Student: Which surface of the target does this nanobody cover? The target is an archaeal DUF424 domain-containing protein.

Its sequence is: MICIRIHTRGTERLLAACDADIVGKTFSSGKRRIEVTESFYKEDVVEDEVLLNWLRLATIANLVGERTVGIAVDNGFVDPDSVIVIGGVPHAQLARMI

The starting nanobody is: QVQLVETGGGLVQAGGSLRLSCAASGSTSNVYRMGWFRQAPGKEREFVATINGFDDSTYYADSVKGRFTISRDNGKNMVYLQMHSLKPEDTAIYYCAASRSILVVDERDINYWGQGTQVTVSS

Backbone model:
Amino acid sequence: MICIRIHTRGTERLLAACDADIVGKTFSSGKRRIEVTESFYKEDVVEDEVLLNWLRLATIANLVGERTVGIAVDNGFVDPDSVIVIGGVPHAQLARMI
Amino acid sequence: QVQLVETGGGLVQAGGSLRLSCAASGSTSNVYRMGWFRQAPGKEREFVATINGFDDSTYYADSVKGRFTISRDNGKNMVYLQMHSLKPEDTAIYYCAASRSILVVDERDINYWGQGTQVTVSS
């Protein structure tokens, strides 16, 4: 299952999404640290199809976890070379940019 | 481009308080985090505090936890660092920082820096 939260700022729609089993955890590699907080990532728990629908609509996305990032990579939303691993957990960001 | 301008630095006695402000302008829509780093003479720049611009969650370096509070002003692109119980060890140039990444603590994840403002804490 996947946790999602939609953040709106002006015309920007940010999709924050993560694997449901990592919510509330913190991951570190050296100085890099990512906190997978409910306040940023969890508004709803959804199936993969819902994640894909939001990936098509979001202007910015922040993705954490093997399942969440893997779905985005497999469906062409994220370049696999842009994925970073923090404390054993993949993380990717994307933006619809010029 | 994002421009960051710090104000509020100065000289203060130990035990005193000071409030730093950072004004952000430009293309701020995908700035995830703003925060503060500091650099004392002869030392590397170090993380102080950060705030997530979407949910206001915060994170502090252990050395300032309980004494410093980071906050932001909704709608004005302002971030503040309220400093209490200042010690001579807090003497440093304080830099406002902004990031297009959710990652915390690492300078290499910072996209924009301010010019810095000097804080001097006399004993």
């Amino acid at each position: 299952m996947i946790c999602i939260r939609i953040h709106t700022r002006g015309t920007e729609r940010l999709l924050a999404a993560c694997d449901a089993d990592i919510v509330g955890k913190t991951f570190s590699s050296g100085k890099r640290r990512i906190e997978v907080t409910e306040s940023f990532y969890k508004e709803d728990v959804v199936e993969d199809e819902v994640l894909l629908n939001w990936l098509r609509l979001a202007t910015i996305a922040n993705l954490v976890g093997e399942r969440t990032v893997g779905i985005a990579v497999d469906n062409g939303f994220v370049d696999p070379d842009s994925v970073i691993v923090i404390g054993g957990v993949p993380h990717a960001q994307l933006a619809r940019m010029i | 481009q994002v421009q960051l301008v710090e104000t509020g630095g100065g000289l203060v006695q130990a035990g005193g308080s000071l409030r730093l402000s950072c004004a952000a302008s430009g293309s701020t829509s995908n700035v995830y985090r703003m925060g503060w780093f500091r650099q004392a003479p002869g030392k590397e720049r170090e993380f102080v505090a950060t705030i997530n611009g979407f949910d206001d969650s915060t994170y502090y370096a252990d050395s300032v936890k309980g004494r410093f509070t980071i906050s932001r002003d909704n709608g004005k692109n302002m971030v503040y660092l309220q400093m209490h119980s200042l010690k001579p060890e807090d003497t440093a140039i304080y830099y406002c920082a902004a990031s297009r990444s959710i990652l915390v603590v690492d300078e290499r994840d910072i996209n924009y820096w301010g010019q810095g403002t000097q804080v001097t804490v006399s004993s």

Tutor: It covers several strands and a short helical stretch. There the target offers nonpolar Leu14, Ile34, Phe40 and Ile60, along with basic Arg9, Lys31, Arg32 and Arg33. Numbering runs sequentially along each chain, with no antibody scheme. All structures and binding outcomes here are computed estimates, not measurements.

Student: The first candidate is L103D, in CDR3. The binder's leucine lies against the target's Arg32, Ile34 and His91. What happens?

Tutor: The replacement is predicted to weaken binding. Asp103 keeps the Ile34 contact and hydrogen bonds to the target's Tyr41, Asn62 and His91, and the binder's Tyr59 and Val104 gain contacts too. Tucking a charge into a leucine's place probably costs more than these repay.

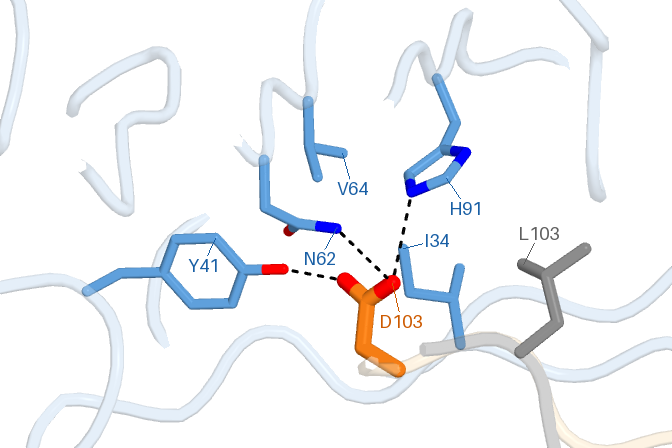
L103D, with the old binder laid onto the new pose, shows the old side chain in gray, the new in orange and target Ile34, Tyr41, Asn62, Val64 and His91 in blue. These views use one predicted model apiece and draw its polar contacts as dashes; the text counts only contacts that most of the models share.

Student: What about D55N, in CDR2? Asp55 touches the target's Ser39 and hydrogen bonds both to it and to the backbone of Phe40.

Tutor: It ranks worse. Asn55 rests against Phe40 without those bonds, which suggests that a neutral amide is a poorer acceptor here than the carboxylate.

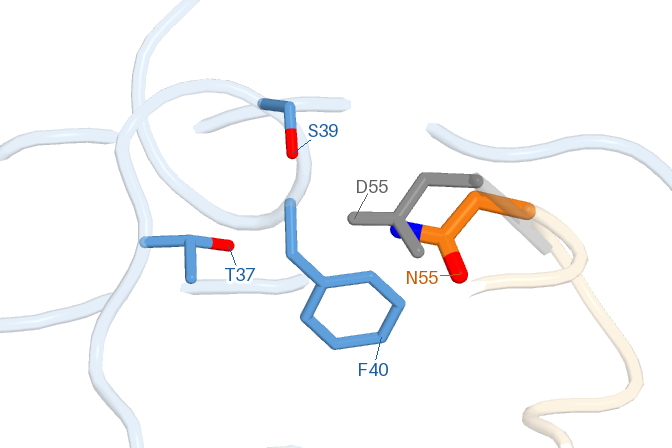
D55N is shown beside target Thr37, Ser39 and Phe40.

Student: Its neighbor Phe54 nestles among the target's His7, Arg9, Leu14 and Phe40. How does F54I fare?

Tutor: This one is predicted to be harmful. Ile54 still meets His7 and Phe40 but loses Arg9 and Leu14. The smaller, branched side chain apparently cannot span the surface that a flat ring covers.

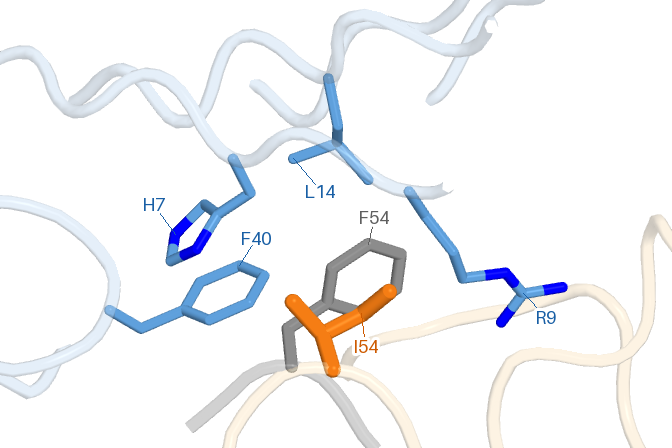
F54I appears among target His7, Arg9, Leu14 and Phe40.

Student: L103F puts a ring where leucine meets the target's Arg32, Ile34 and His91. With what result?

Tutor: Weaker binding is predicted. Phe103 holds on to Ile34 and His91 but gives up Arg32. Being nonpolar seems insufficient here, and the rigid ring may be the wrong shape for the space.

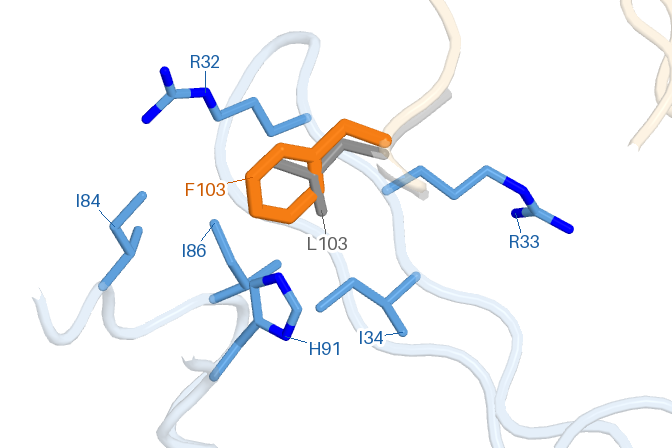
L103F is drawn with nearby target residues, including Arg32, Ile34 and His91.

Student: And G53S? The backbone of this CDR2 glycine hydrogen bonds to the target's Arg9.

Tutor: The candidate ranks worse. Ser53 only grazes Arg9, and the missing backbone bond is the likely cost.

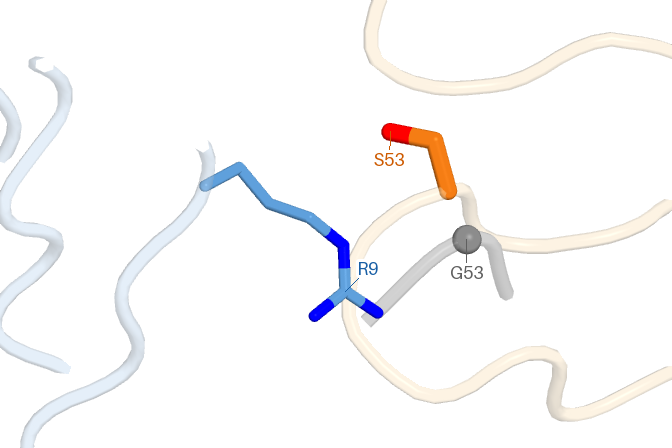
G53S is shown next to target Arg9.

Student: D55E lengthens the acid that bonds to the target's Ser39 and Phe40 backbone. Does that matter?

Tutor: It is predicted to weaken binding greatly. Glu55 still hydrogen bonds to Ser39 and touches Phe40, but the bond to the backbone is gone. Since the charge is unchanged, the exact placement of the carboxylate probably matters.

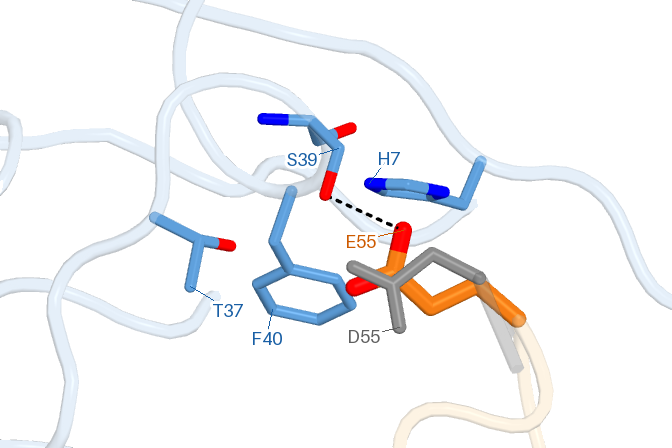
D55E appears with target His7, Thr37, Ser39 and Phe40.

Student: In CDR3, Asp106 lies against the target's Lys31 and Arg32. What does D106Y do?

Tutor: The prediction is that it does harm. Tyr106 touches the same residues, so the contacts alone do not explain this. A bulky ring may be awkward at this point in the loop.

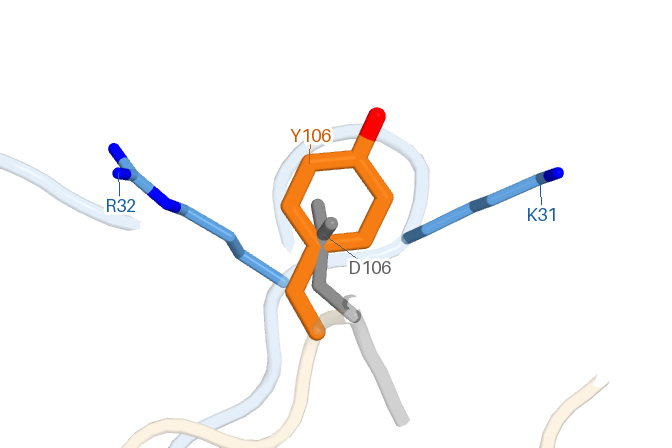
D106Y is drawn beside target Lys31 and Arg32.

Student: Over in CDR1, Tyr32 contacts the target's Leu14, Phe40, Ile60 and Asn62. How does Y32W compare?

Tutor: It ranks worse. Trp32 retains Leu14 and Ile60 but no longer reaches Phe40 or Asn62. The larger ring may be unable to settle where tyrosine does.

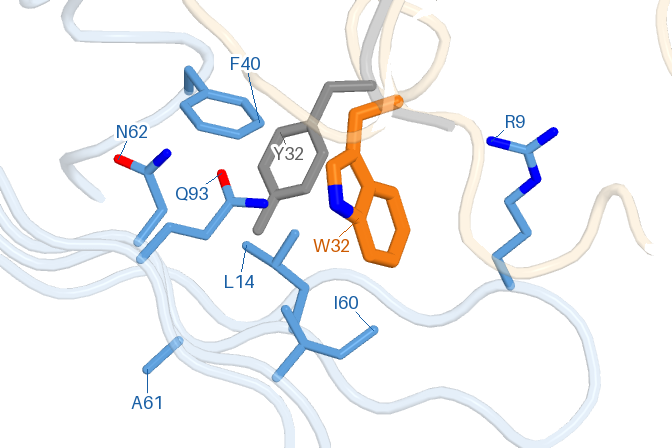
Y32W is shown amid target residues including Leu14, Phe40, Ile60 and Asn62.

Student: L103I moves the branch of the leucine that touches the target's Arg32, Ile34 and His91. What follows?

Tutor: It is predicted to be harmless but no gain, so the starting design remains the current lead. Ile103 keeps Ile34 and His91 and trades Arg32 for the target's Phe40 and Asn62. Set beside aspartate and phenylalanine, this suggests a site suited to a medium-sized aliphatic side chain.

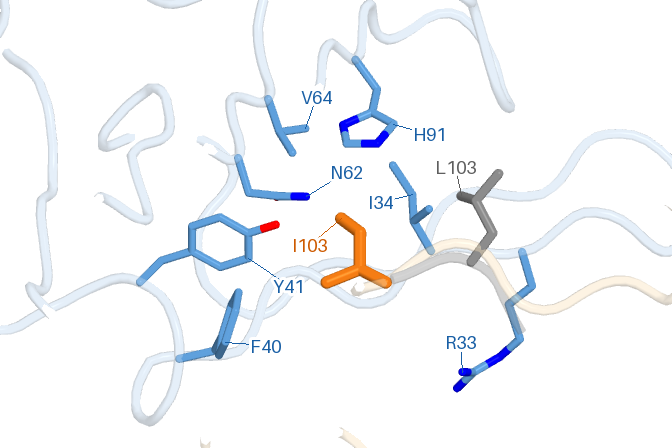
L103I appears with target residues including Ile34, Phe40, Asn62 and His91.

Student: Asn52 in CDR2 only brushes the target's Phe40. What comes of N52E?

Tutor: Binding is predicted to weaken. Glu52 also has little to do with Phe40, while the binder's Tyr32 gains a hydrogen bond to the target's Glu12. These contacts leave the decline unexplained.

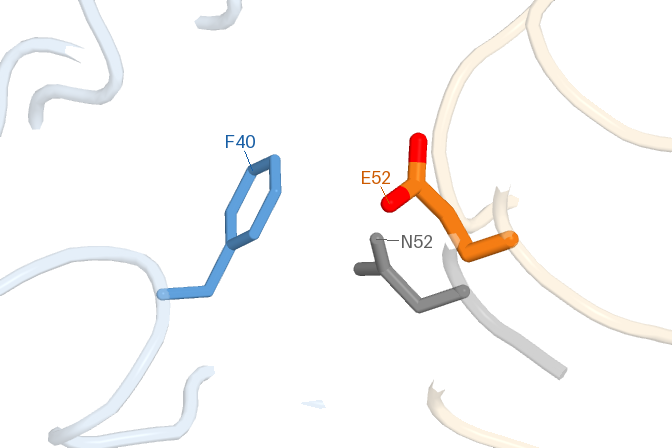
N52E is drawn near target Phe40.

Student: What about G53L, at the glycine whose backbone bonds to the target's Arg9?

Tutor: It ranks about level with the current lead and is not kept. Leu53 preserves the backbone bond that serine loses. The outcome seems to follow that bond more than side-chain size, though why serine disrupts it is unclear.

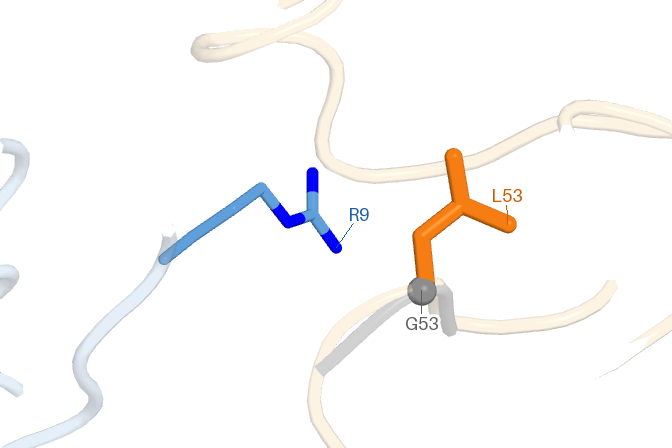
G53L appears alongside target Arg9.

Student: D55T offers a hydroxyl where aspartate bonds to the target's Ser39 and Phe40 backbone. How does it rank?

Tutor: Far worse. Thr55 leans on Phe40 but makes neither hydrogen bond. A short, branched, neutral side chain probably cannot reproduce the carboxylate's geometry.

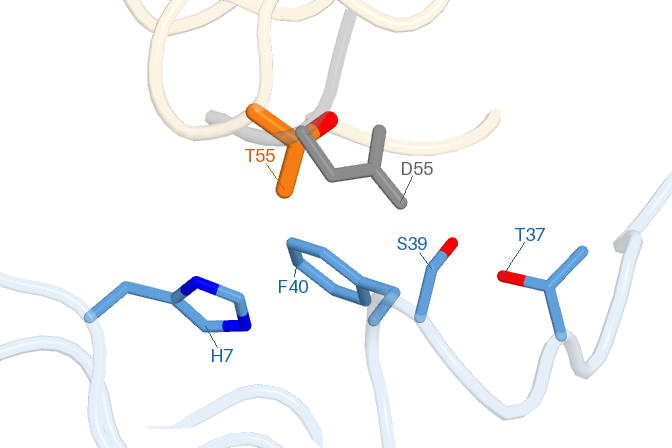
D55T is shown with target His7, Thr37, Ser39 and Phe40.

Student: The binder's Arg108, in CDR3, sits against the target's Arg32, bringing positive charges together. What does R108W do?

Tutor: The replacement is predicted to be harmful. Trp108 finds no lasting contact with the target, although the binder's Tyr32 picks up a hydrogen bond to the target's Glu12. Losing the packing against Arg32 may outweigh any relief from repulsion.

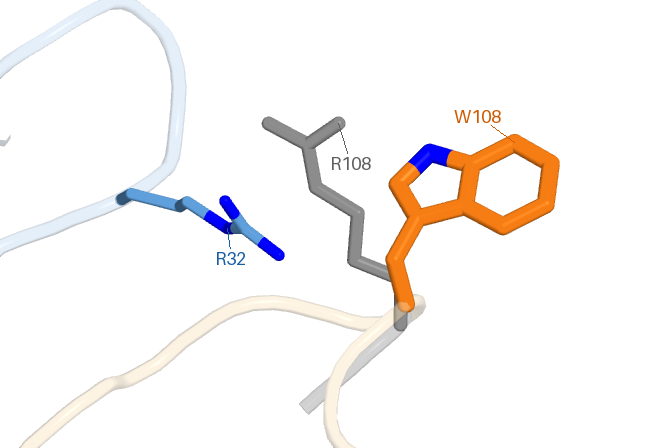
R108W is drawn with target Arg32.

Student: F54W enlarges the ring lying among the target's His7, Arg9, Leu14 and Phe40. What is the outcome?

Tutor: It is predicted to strengthen binding, and this candidate becomes the current lead. Trp54 keeps those partners and also reaches the target's Ile60, though the binder's Val31 loses its backbone bond to Arg9. Together with the isoleucine result, this suggests that the patch rewards a broad aromatic surface.

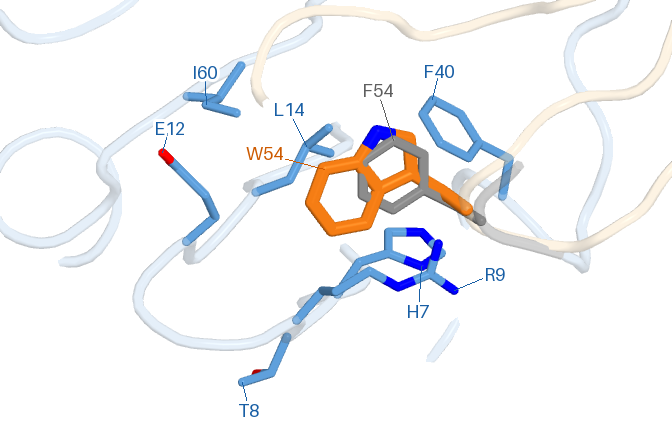
F54W appears among target His7, Thr8, Arg9, Glu12, Leu14, Phe40 and Ile60.

Student: With Trp54 in place, D106G removes the side chain touching the target's Lys31 and Arg32. How does that go?

Tutor: It ranks better, so the current lead now carries F54W/D106G. Gly106 scarcely meets Lys31, and the nanobody shifts on the target. Its framework Glu44 forms a salt bridge with Lys31, its Trp54 reaches the target's Glu12, and its Ile102 reaches the target's Leu14. Meanwhile its Tyr32 leaves the target's Leu14, Phe40 and Asn62. Glycine's flexibility and small size may allow a fit that aspartate and tyrosine hinder.

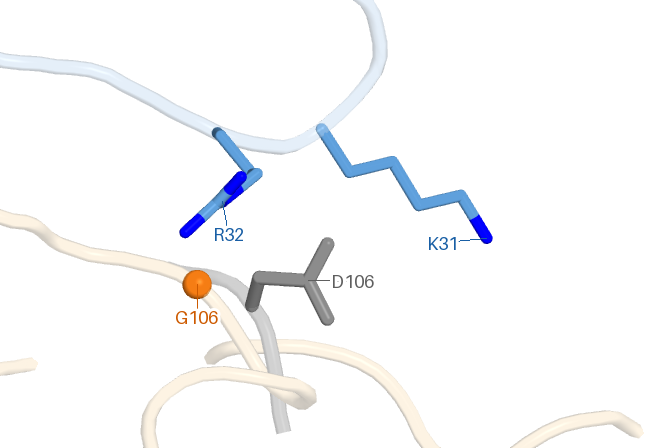
D106G is shown beside target Lys31 and Arg32.

Student: Ser101 in CDR3 makes only glancing contact with the target's His91 and Gln93. What about S101I?

Tutor: Much weaker binding is predicted. Ile101 merely skims those residues and the target's Ile84, which does not account for so large a drop. One possibility is that the branched side chain strains the loop.

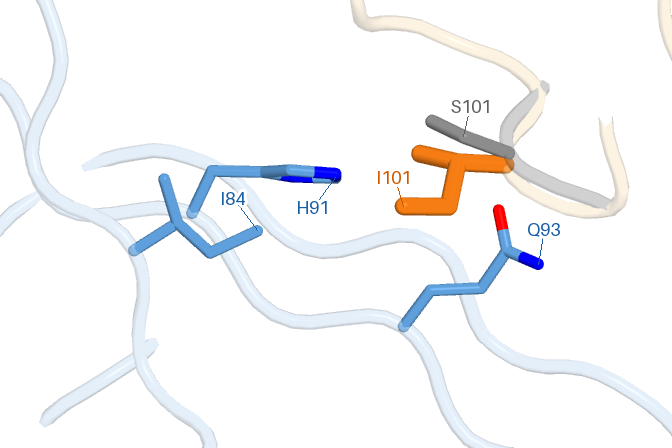
S101I is drawn near target Ile84, His91 and Gln93.

Student: In the current lead, Asp55 rests on the target's Phe40 without its earlier hydrogen bonds. How does D55I do there?

Tutor: It ranks far worse. Ile55 also touches Phe40, but the binder's Trp54 loses its own contact with that ring. Aspartate may therefore help position this part of CDR2, beyond any bonds it makes directly.

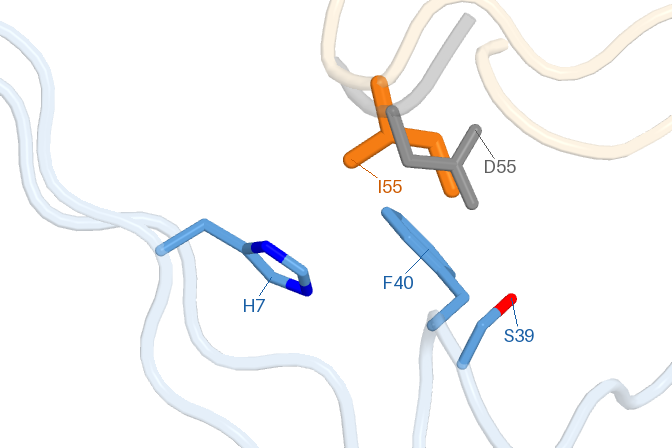
D55I appears with target His7, Ser39 and Phe40.

Student: Asp109 in CDR3 forms a salt bridge with the target's Arg32. What is the effect of D109Y?

Tutor: It is predicted to weaken binding. Tyr109 lies against the target's Arg32 and Ile84, but the salt bridge disappears, as does the packing of the binder's Arg108 on Arg32. The ring's contacts seem a poor exchange for the charge pair.

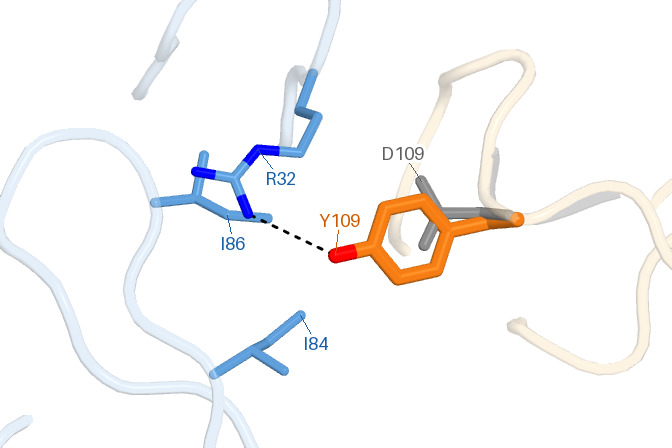
D109Y is shown with target Arg32, Ile84 and Ile86.

Student: And R108M, where the binder's arginine presses on the like-charged Arg32 of the target?

Tutor: The predicted effect is neutral, and the current lead stands. Met108 keeps the contact with Arg32 without the charge. Given the tryptophan result, a long, flexible chain that maintains this contact seems to matter more than charge.

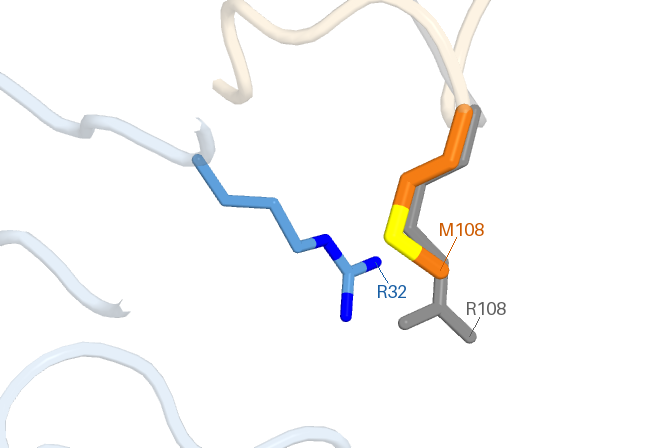
R108M is drawn next to target Arg32.

Student: Which design comes out best overall?

Tutor: The one carrying F54W/D106G, which ranks better than the start and has a confidently predicted interface.

Its sequence is: QVQLVETGGGLVQAGGSLRLSCAASGSTSNVYRMGWFRQAPGKEREFVATINGWDDSTYYADSVKGRFTISRDNGKNMVYLQMHSLKPEDTAIYYCAASRSILVVGERDINYWGQGTQVTVSS

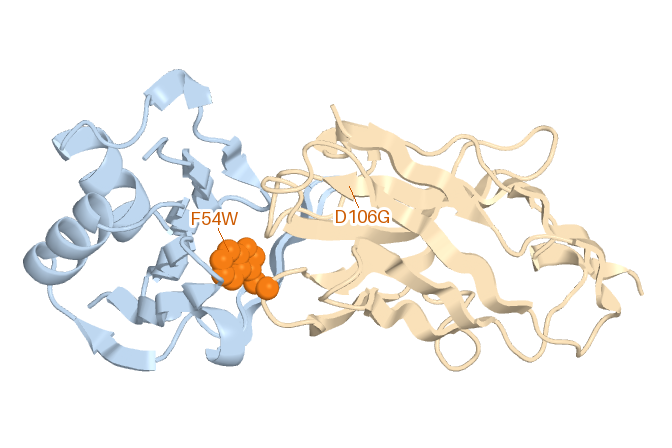
The whole final complex shows the target in pale blue and the binder in pale orange, with orange spheres marking F54W/D106G.

Student: So what does this target want from a binder?

Tutor: In CDR2, the predictions favor a broad aromatic at position 54, with tryptophan spreading over the target's His7, Arg9, Leu14, Phe40 and Ile60. On either side, they favor a residue at 53 that preserves the backbone bond to Arg9, and aspartate at 55, where asparagine ranks worse and glutamate, threonine and isoleucine far worse.

In CDR3, they favor leucine or isoleucine at 103 against the target's Ile34 and His91, and glycine at 106. The target's Arg32 is best met by aspartate at 109 and a flexible arginine or methionine at 108. In the modelled complex, the binder's Arg100 and Ile102 also make backbone bonds to the target's Gln93, and its Val105 pairs backbones with the target's Arg33, though no candidate tests those positions.

The predictions argue against larger rings at binder positions 32, 103, 106 and 108, an acid at 52 or 103, isoleucine in place of the small Ser101, and giving up the salt bridge at 109. Added bulk is favored only at 54, where it extends the contacts that side chain already makes.